The target is a cyclic nucleotide-binding domain-containing protein from Sphaerotilaceae.

Target sequence: MTADTTAVQALCANFPGLTPPVALASRLDALLPCRRLAAGQVLFAQGQAPNACYMVEAGEIEARFAALDGRMSVLEHVRAPRLFGLAAFVTGKPSRYEAAAVADSRVWVIGAPAYRVLMDDWPGFARALMREFAERFEGNLRLLEAARHLSAPERFAVALRQLATERAGPPDAEGWRELKATQAELARLAHLSRQTVNQLLRAGQAEGGLRLRYGRIALRV

Starting binder sequence: MSDIREQLFKILDMLKDILKELLKGPGNDKKEAMKLEKKFEKIQEKLKEPFQEFDDDDDEELQELLQQLLLVYYQMEDVLVMFFILFRFFR

The predicted pose of the binder on its target:
């Protein structure tokens, strides 16, 4: 970051259109430390009962879990702006997943005092957070229903459209919009093998509807 | 293979039923809200069953479906927690 972002500025980035009362800002800035994580560092382990929830400021956190066969499976890549880890913190139950930095990262730490201020003293914050979580749920529910009813190319198209809605930048002069995504992410979202996703991406590129770059996809429409 | 896929979609239907009941409003009735939470927690055990004995060569699509279903499960956990906070079932 070129300038120090305050905790309140980071919170507002997470919830566009939500503005704290002026009196609240200095209280929140005093209660929300920012923590640095090196690549590979674990923020909290699967099975740990965390004493905070978190908000990504910079970098990338993986939410992942050890399956019964011992392999680590990635649930989600968490990038700014995004709050995470709420359920285990609020309920006091052991976390169902591990959170680890996969790049040098900074996270805001939302402990109990800050949590109470956010939920009790910032009008509309709890409803904004509920809306965000409902939108995450509904988006992924839509992807799963597509997997139930649609063909592989149709599921792929639904997943791409959803990623474009969530991530794509504005169109360039030729009408191309670019988004950051990996083939592994697309496979998860479309409920397809990586082999099938690779075939569909290459077909789309050959037909002129997609352009592929390292970790990025450009598309028109 | 189709039995496992069908099991995963039955689990999805159970999650949808919990959401439907949540939206109907156990909101005044803590006992009914806690019953929904117990149903939700039991679904996690059912999610572990399909991990058994996948064949490595042809099960990648089912593994991705299971992982995505697990993500949806954890996202619904966040929704449930926020619901309980807003209706003051947690302190």
């Amino acid at each position: 970051m070129t300038a120090d972002t305050t905790a309140v500025q980071a919170l507002c980035a997470n919830f566009p259109g939500l503005t704290p009362p002026v009196a609240l800002a200095s209280r929140l800035d005093a209660l929300l430390p920012c923590r640095r994580l090196a690549a590979g560092q674990v923020l909290f382990a699967q099975g740990q009962a965390p004493n905070a929830c978190y908000m990504v400021e910079a970098g990338e956190i993986e939410a992942r879990f050890a399956a019964l066969d011992g392999r680590m499976s990635v649930l989600e890549h968490v990038r700014a702006p995004r709050l995470f880890g709420l359920a285990a913190f609020v309920t006091g139950k052991p976390s169902r997943y591990e959170a680890a930095a996969v790049a040098d990262s900074r996270v805001w730490v939302i402990g109990a005092p800050a949590y109470r201020v956010l939920m009790d003293d910032w009008p509309g914050f709890a409803r904004a957070l509920m809306r965000e979580f409902a939108e995450r749920f509904e988006g992924n529910l839509r992807l799963l229903e597509a997997a139930r009813h649609l063909s592989a190319p149709e599921r792929f198209a639904v997943a791409l459209r959803q990623l474009a809605t969530e991530r794509a930048g504005p169109p360039d002069a030729e009408g191309w919009r670019e988004l950051k995504a990996t083939q592994a992410e697309l496979a998860r979202l479309a409920h397809l093998s990586r082999q099938t996703v690779n075939q569909l991406l290459r077909a789309g590129q050959a037909e002129g509807g997609l352009r592929l770059r390292y970790g990025r996809i450009a598309l028109r429409v | 293979m189709s039995d496992i896929r069908e099991q995963l979609f039955k689990i999805l239907d159970m999650l949808k039923d919990i959401l439907k009941e949540l939206l109907k409003g156990p909101g005044n009735d803590k006992k009914e809200a806690m019953k929904l939470e117990k149903k939700f927690e039991k679904i996690q055990e059912k999610l572990k069953e399909p991990f058994q004995e996948f064949d490595d060569d042809d099960d990648e699509e089912l593994q991705e479906l299971l992982q995505q279903l697990l993500l949806v499960y954890y996202q619904m956990e966040d929704v449930l927690v926020m619901f309980f906070i807003l209706f003051r079932f947690f302190r």

The structures and the verdicts below are computed predictions; no binding was measured.

Round 1: L69M/Y74W

The first round joined two swaps on helix 3 of the binder, L69M and Y74W. Judged against the parent sequence, here the starting design, the L69M/Y74W variant's predicted hold on the target was neither firmer nor looser, so the parent was kept. L69 had only grazed the target's L144, and M69 made a fuller contact with it. Y74 had lain against the target's L75 and R96; W74 kept both and added F65 and Y97. The larger aromatic ring probably accounts for the wider reach, but the extra contact brought no predicted gain.

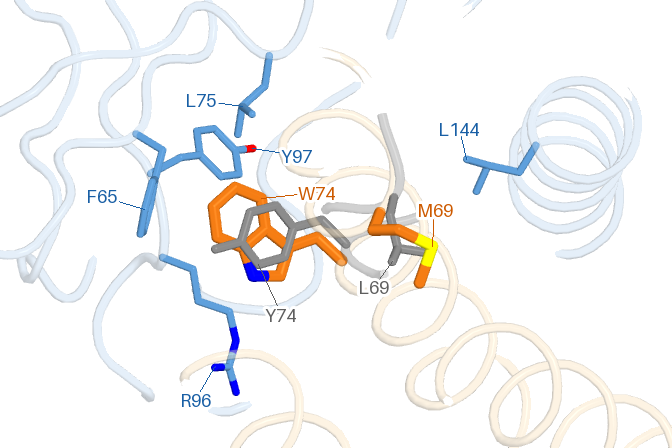
Close-up of L69M/Y74W, with the old side chains in gray, the new ones in orange and the target's F65, L75, R96, Y97 and L144 in blue. Dashes in these pictures mark polar contacts in a single prediction; the text goes by what most predictions agree on, which may be fewer bonds.

Round 2: Y74D

The next swap, Y74D, returned to the same helix 3 position. With Y74D installed, the binder was predicted to prove superior to the parent sequence, and D74 was carried forward. The tyrosine had rested on the target's L75 and R96. The much smaller aspartate still touched L75 and formed a salt bridge with R96. Nearby, the binder's Y73 came to lie against R96, while Q44 on helix 2 gave up its hydrogen bond to that arginine. A likely reason for the gain is charge: an acid suits a spot facing an arginine better than a neutral ring does.

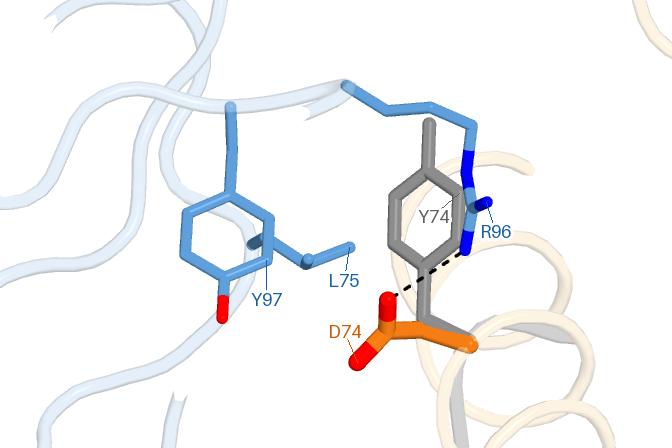
Close-up of Y74D beside the target's L75, R96 and Y97.

Round 3: L12F

L12F changed a residue on helix 1. Modelled in complex with the target, the L12F variant was seemingly a far weaker binder, and the parent sequence stayed as it was. L12 had sat against the target's L141 and L144. F12 held both and also reached E145, so the position itself lost nothing. Around it, K16 lost its contact with E145, and two pairs of like charges, D13 with E145 and D56 with D69, were no longer close. Phenylalanine's extra bulk may have fitted poorly here, but the contacts do not explain so large a predicted drop.

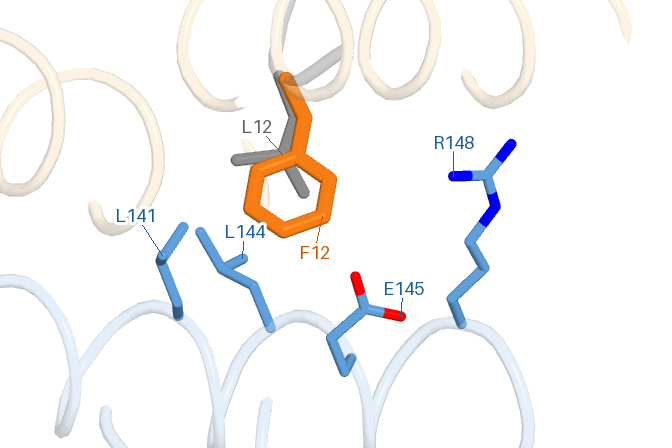
Close-up of L12F beside the target's L141, L144, E145 and R148.

Round 4: L12F/Q68R

This round paired L12F with Q68R, a swap on helix 3. Put simply, L12F/Q68R was predicted to make this binder stick to the target less tightly, and neither change was kept. F12 again touched L141, L144 and E145. Q68 had lain against the target's L144 and H191; R68 kept those contacts and added hydrogen bonds to N140, to H191 and, through its side chain, to the backbone of R188. The predicted loss was smaller than with L12F alone, which suggests that the longer, charged arginine offset part of the harm.

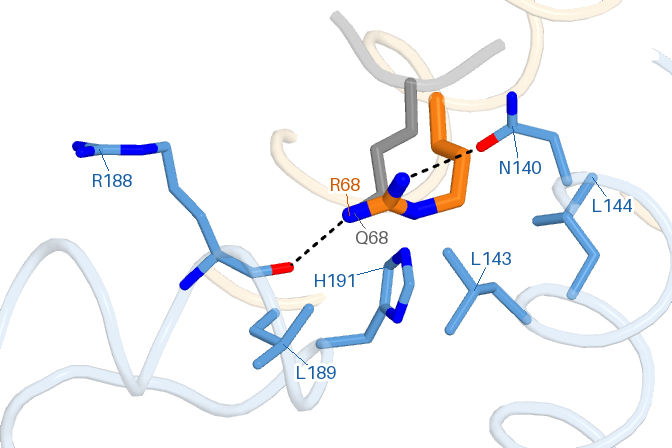
Close-up of Q68R beside the target's N140, L143, L144, R188, L189 and H191.

Round 5: F51R

F51R replaced an aromatic residue on helix 2. With F51R in place, the binder appeared, by prediction, to underperform the parent sequence, which was retained. F51 had covered the target's F65 and A67, both nonpolar. R51 settled into no lasting contact with the target at all. The probable reason is polarity: a charged arginine is a poor substitute for a greasy ring against a phenylalanine and an alanine.

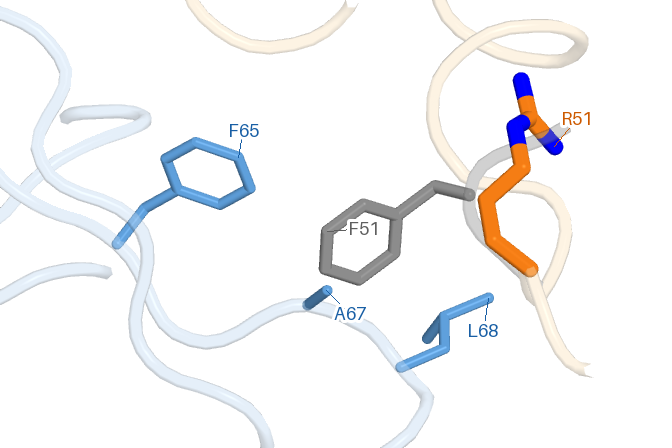
Close-up of F51R beside the target's F65, A67 and L68.

Round 6: Q68R/L71P

Here Q68R was combined with L71P, one helical turn further along helix 3. Judged against the parent sequence, the Q68R/L71P variant's predicted hold on the target was far looser, and both swaps were dropped. L71 had rested on the target's L75 and E76, whereas P71 only brushed L75. R68 made none of the hydrogen bonds seen in round 4 and merely skimmed A147 and R155. The whole binder moved in the model: L15 and L19 found new contacts on helix 1, while R5 and E41 lost theirs. Proline is smaller than leucine and sits badly within a helix, which may have contributed, but this pair does not separate the two swaps.

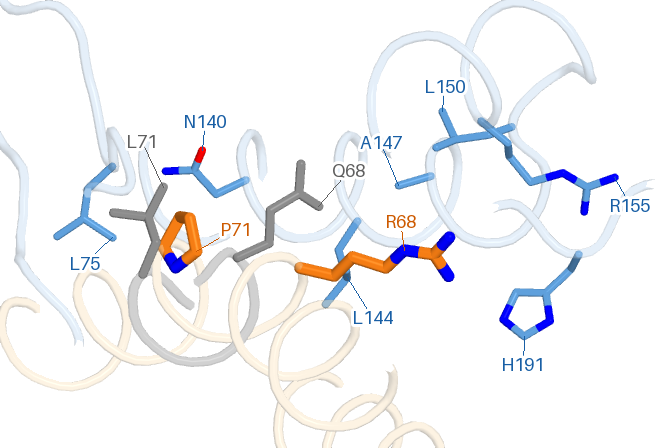
Close-up of Q68R/L71P near the target's L75, N140, L144, A147, L150, R155 and H191.

Round 7: R5E/L71M/Y73K

Three swaps came together: R5E on helix 1, and L71M and Y73K on helix 3. With R5E/L71M/Y73K installed, the binder was predicted to prove far inferior, and the parent sequence stood. In that parent, R5 bonded through its side chain to the backbone of the target's A147 and lay near the like-charged R155. L71 covered L75 and E76, and Y73 lay against R96. The variant could not be placed reliably on the target, so its new contacts cannot be read. K73 would have set a positive charge near R96, a plausible source of trouble, but no single swap can be blamed.

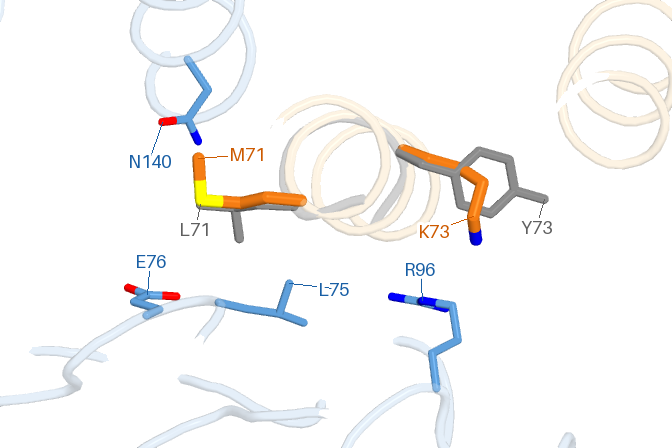
Close-up of L71M/Y73K near the target's L75, E76, R96 and N140.

Round 8: Q67L/Q68R/Q75D

Three glutamines on helix 3 were exchanged at once, as Q67L, Q68R and Q75D. Modelled in complex with the target, the Q67L/Q68R/Q75D variant was seemingly a stronger binder, and it became the new parent sequence. Q67 had touched only the target's S73; L67 also reached F65 and L75. R68 regained its hydrogen bonds to N140, H191 and the backbone of R188, and covered L143, L144, L189 and H191. D75 kept the hydrogen bond to N140 that Q75 had made, along with contacts to R136 and F137. The gain may come from matching polarity, with a greasy side chain on greasy neighbors and a charged one among polar groups, though the three swaps were not tested apart.

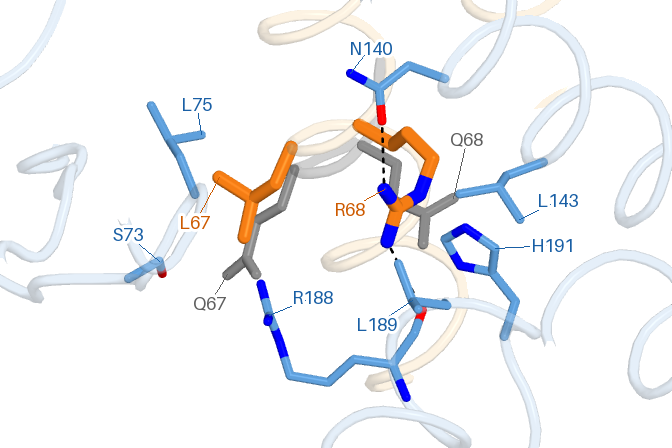
Close-up of Q67L/Q68R beside the target's S73, L75, N140, L143, R188, L189 and H191.

Round 9: L19F/D55E

L19F, on helix 1, was joined by D55E, in a loop. Put simply, L19F/D55E was predicted to make this binder stick to the target more tightly, and both swaps were carried forward. L19 had touched only the target's F137, while F19 spread over A134, F137 and E138. D55 had made no lasting contact. E55 lay on A67, and its backbone hydrogen-bonded to R71, although its acid came near the like-charged D69. D74 and E77 both lost their salt bridges with R96. The larger ring at position 19 may have helped by covering more surface, but the two swaps share the credit.

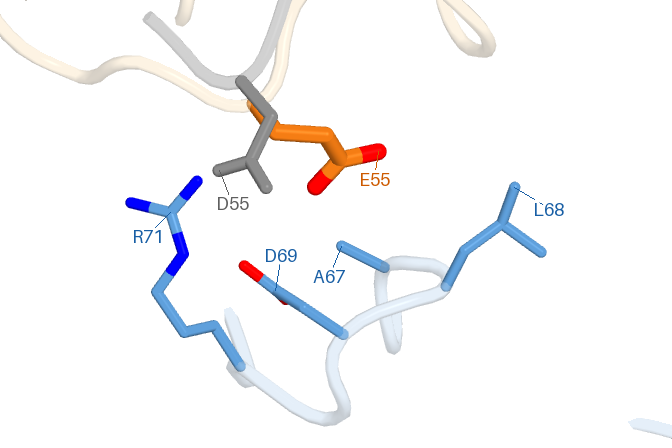
Close-up of D55E beside the target's A67, L68, D69 and R71.

Round 10: N28D/E61H

This round combined N28D, in a loop, with E61H, on helix 3. With N28D/E61H in place, the binder appeared, by prediction, to fall far short of the parent sequence, which was kept. Neither N28 nor D28 touched the target. E61 had formed a salt bridge with the target's R155. H61 gave that up, lying instead on H191 and L192 with a backbone hydrogen bond to H191. The binder also shifted as a whole, and R68 lost its bond to the backbone of R188. Losing the acid that faced R155 is a reasonable suspect, though the swaps came as a pair.

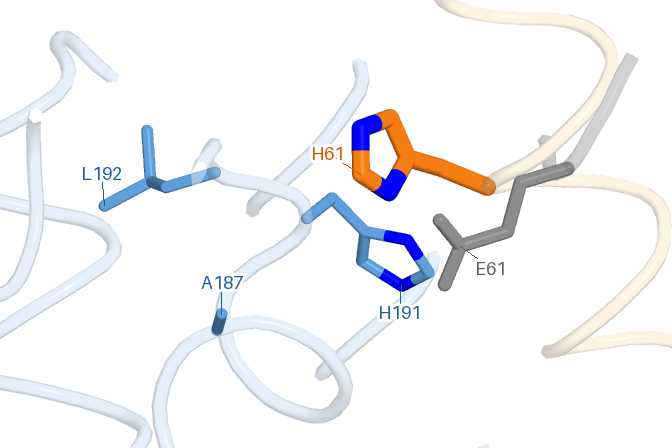
Close-up of E61H near the target's A187, H191 and L192, with the earlier binder laid onto the new pose.

Round 11: Q44W/D74E

Q44W, on helix 2, was tried with D74E, on helix 3. Judged against the parent sequence, the Q44W/D74E variant's predicted hold on the target was neither firmer nor looser, and the parent was left unchanged. Q44 had made only slight contact with the target's K93 and R96, whereas W44 lay firmly on R96. D74 had just met Y97; the longer E74 touched R96 and Y97 and formed a salt bridge with R96. Against this, L15 lost F137 and L67 lost F65. Those losses may have cancelled the gains.

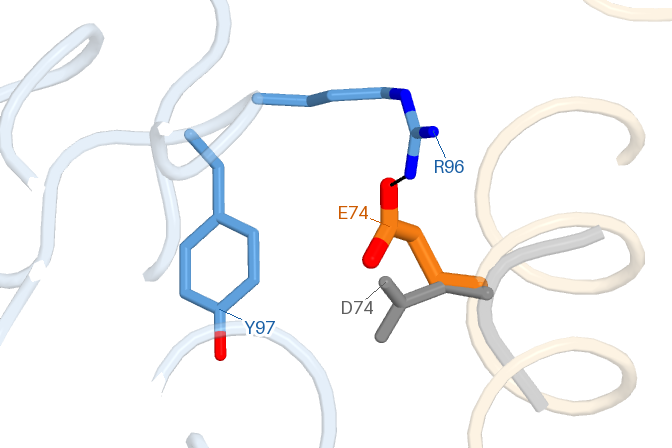
Close-up of D74E beside the target's R96 and Y97.

Round 12: E61H/E64I/L71P

Three helix 3 swaps were made together: E61H, E64I and L71P. With E61H/E64I/L71P installed, the binder was predicted to prove far inferior, and none of them was kept. In the parent sequence, E61 paired with the target's R155, E64 lightly touched R188 and H191, and L71 covered L75, E76 and N140. The model gave no trustworthy placement for the variant, so nothing can be said of its new contacts. Two acids were lost near target arginines, which may have mattered, but the trio does not show which swap did the damage.

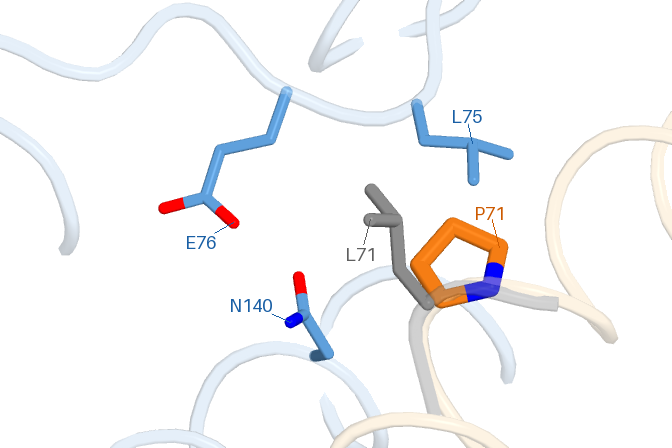
Close-up of L71P near the target's L75, E76 and N140.

Round 13: Q52D

Q52D altered a helix 2 residue that had no lasting contact with the target. Modelled in complex with the target, the Q52D variant was seemingly no different as a binder, and Q52 was retained. D52 did no more than graze the target's L68. A position so little involved in the interface probably has little to gain or lose from a new charge.

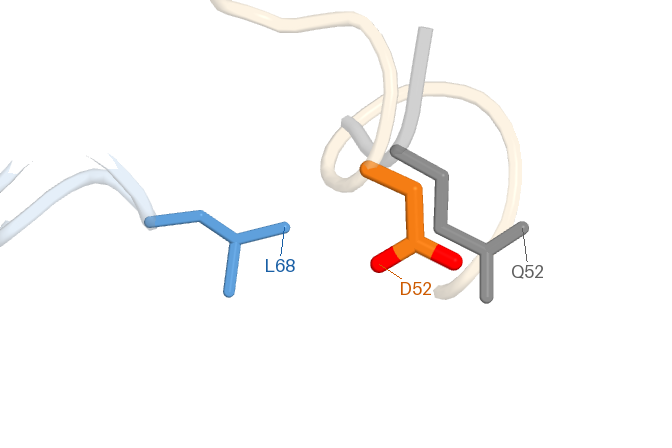
Close-up of Q52D near the target's L68.

Round 14: L8F/L70I

L8F, on helix 1, was paired with L70I, on helix 3. Put simply, L8F/L70I was predicted to make this binder stick to the target less tightly, so the parent sequence remained. F8 kept the contact with L144 that L8 had made. I70 still lay on the target's F65 and L75 but lost R96. The binder's L65 and L69 also let go of L144. All these side chains are nonpolar, so the difference may lie in shape and size, and the pair leaves open which swap mattered.

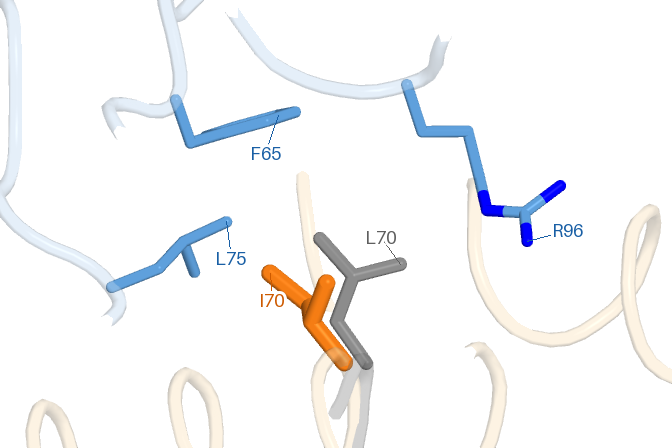
Close-up of L70I beside the target's F65, L75 and R96.

Round 15: L12F/M34K

L12F came back on the newer parent sequence, joined by M34K on helix 2. With L12F/M34K in place, the binder appeared, by prediction, to underperform that parent, and both swaps were set aside. L12 and F12 touched the same target residues, L141, L144 and E145, and position 34 touched nothing before or after. Salt bridges from E41 to K93 and from D74 to R96 appeared, yet L15 lost F137 and L65 lost L144. As in round 3, the bulkier ring may have unsettled its surroundings, though M34K cannot be excluded.

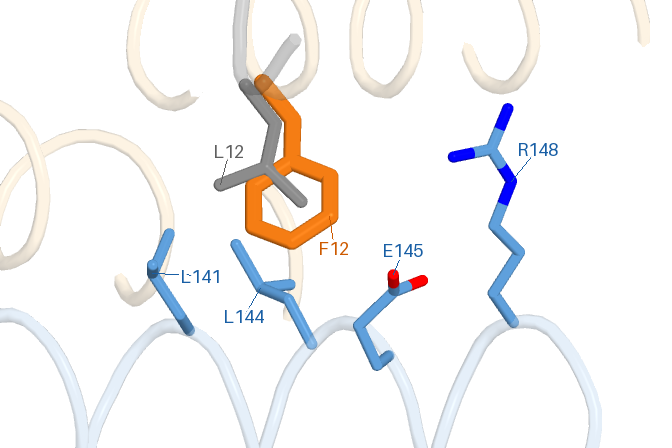
Close-up of L12F beside the target's L141, L144, E145 and R148.

Round 16: L71P

L71P was now tried alone on helix 3. Judged against the parent sequence, the L71P variant's predicted hold on the target was looser, and L71 was kept. The leucine had covered the target's L75, E76 and N140; the proline kept only E76. R68 also lost its contact and hydrogen bond with N140, and D75 came close to the like-charged E76. The smaller proline, ill suited to a helix, probably left part of this surface uncovered.

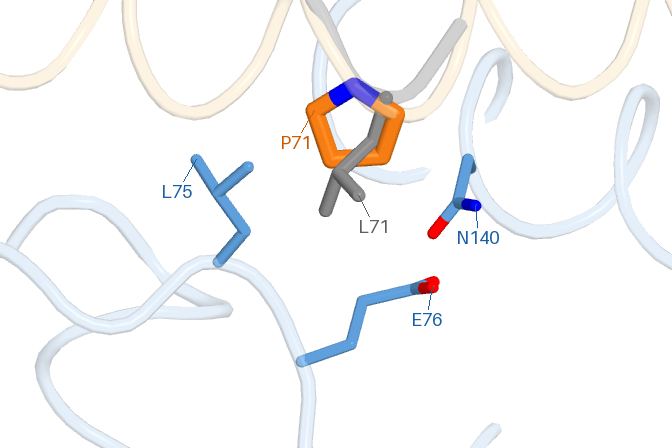
Close-up of L71P beside the target's L75, E76 and N140.

Round 17: E64I

E64I, also on helix 3, was likewise tried alone. With E64I installed, the binder was predicted to prove far inferior, and E64 stayed. The glutamate had only lightly touched the target's R188 and H191, and the variant could not be placed with any confidence. Trading an acid near an arginine for a greasy side chain is unfavorable in principle, but such slight contacts do not explain a loss of this size.

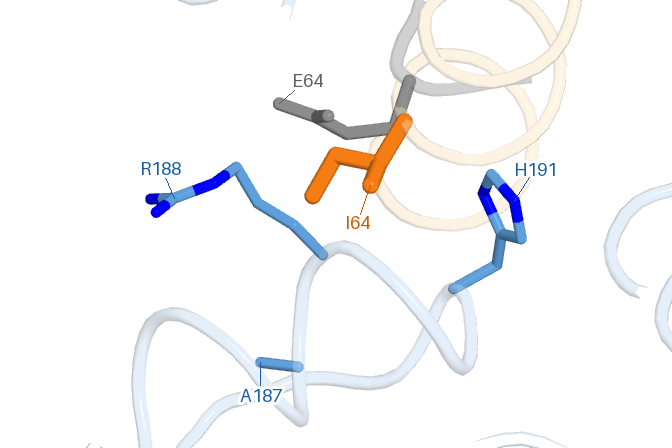
Close-up of E64I, laid onto the earlier design's pose, near the target's A187, R188 and H191.

Round 18: G27L

G27L changed a loop residue. Modelled in complex with the target, the G27L variant was seemingly no different as a binder, and G27 was kept. Neither the glycine nor the leucine touched the target, which probably explains why the added bulk made no difference.

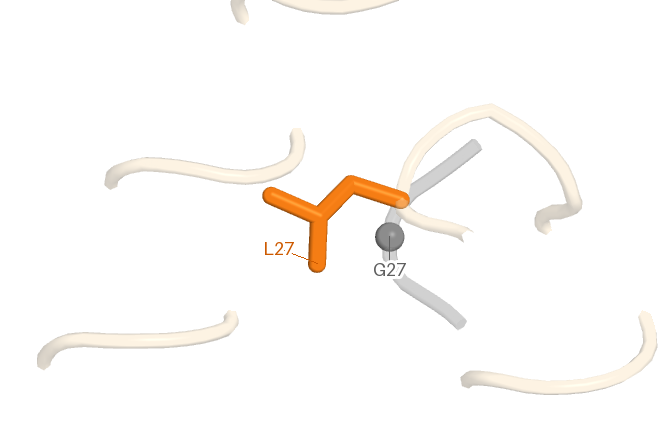
Close-up of G27L, with no target residue close enough to be drawn.

The best design overall was the one reached in round 9, which carried Y74D, Q67L/Q68R/Q75D and L19F/D55E. It was predicted to bind far better than the starting design.

Final binder sequence: MSDIREQLFKILDMLKDIFKELLKGPGNDKKEAMKLEKKFEKIQEKLKEPFQEFEDDDDEELQELLLRLLLVYDDMEDVLVMFFILFRFFR

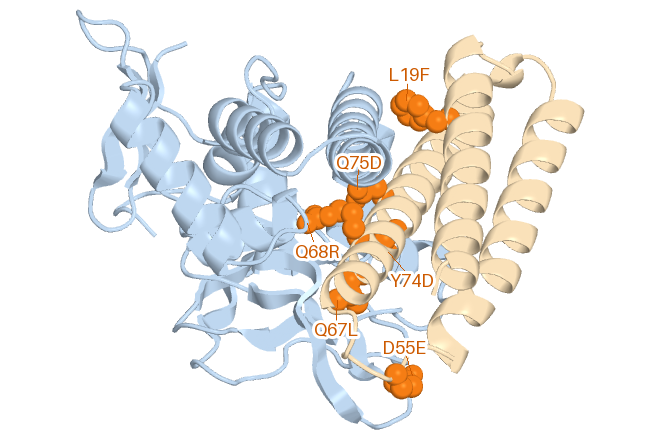
The whole final complex, with the target in pale blue, the binder in pale orange and the side chains that differ from the start as orange spheres.

What this target wants from a binder

The predictions favor a binder whose third helix carries most of the interface. Nonpolar side chains belong where it meets greasy target surface: M82 among L86, M119, A126, L129, M130 and F133, and L67 and L70 over F65 and L75. L71 should stay leucine, since proline there was predicted to weaken binding even alone. F51 on helix 2 should stay aromatic and uncharged against F65 and A67.

Charge is favored where the target offers a partner. An acid at position 74 beat tyrosine near R96, and glutamate did no better than aspartate, though it was tested alongside Q44W. Arginine at 68 suits the polar group formed by N140, H191 and the backbone of R188, although it was never tested alone. E64 is best left as it is, for reasons the contacts do not reveal, and E61, facing R155, probably is too.

On helix 1, leucine is favored at position 12: phenylalanine lost in all three of its trials, once alone, despite keeping its contacts. Phenylalanine at 19 came with a gain, shared with D55E. Size therefore has to be judged position by position, and added contacts alone did not guarantee a better prediction. Positions 27 and 52, at the margins, tolerated change without benefit.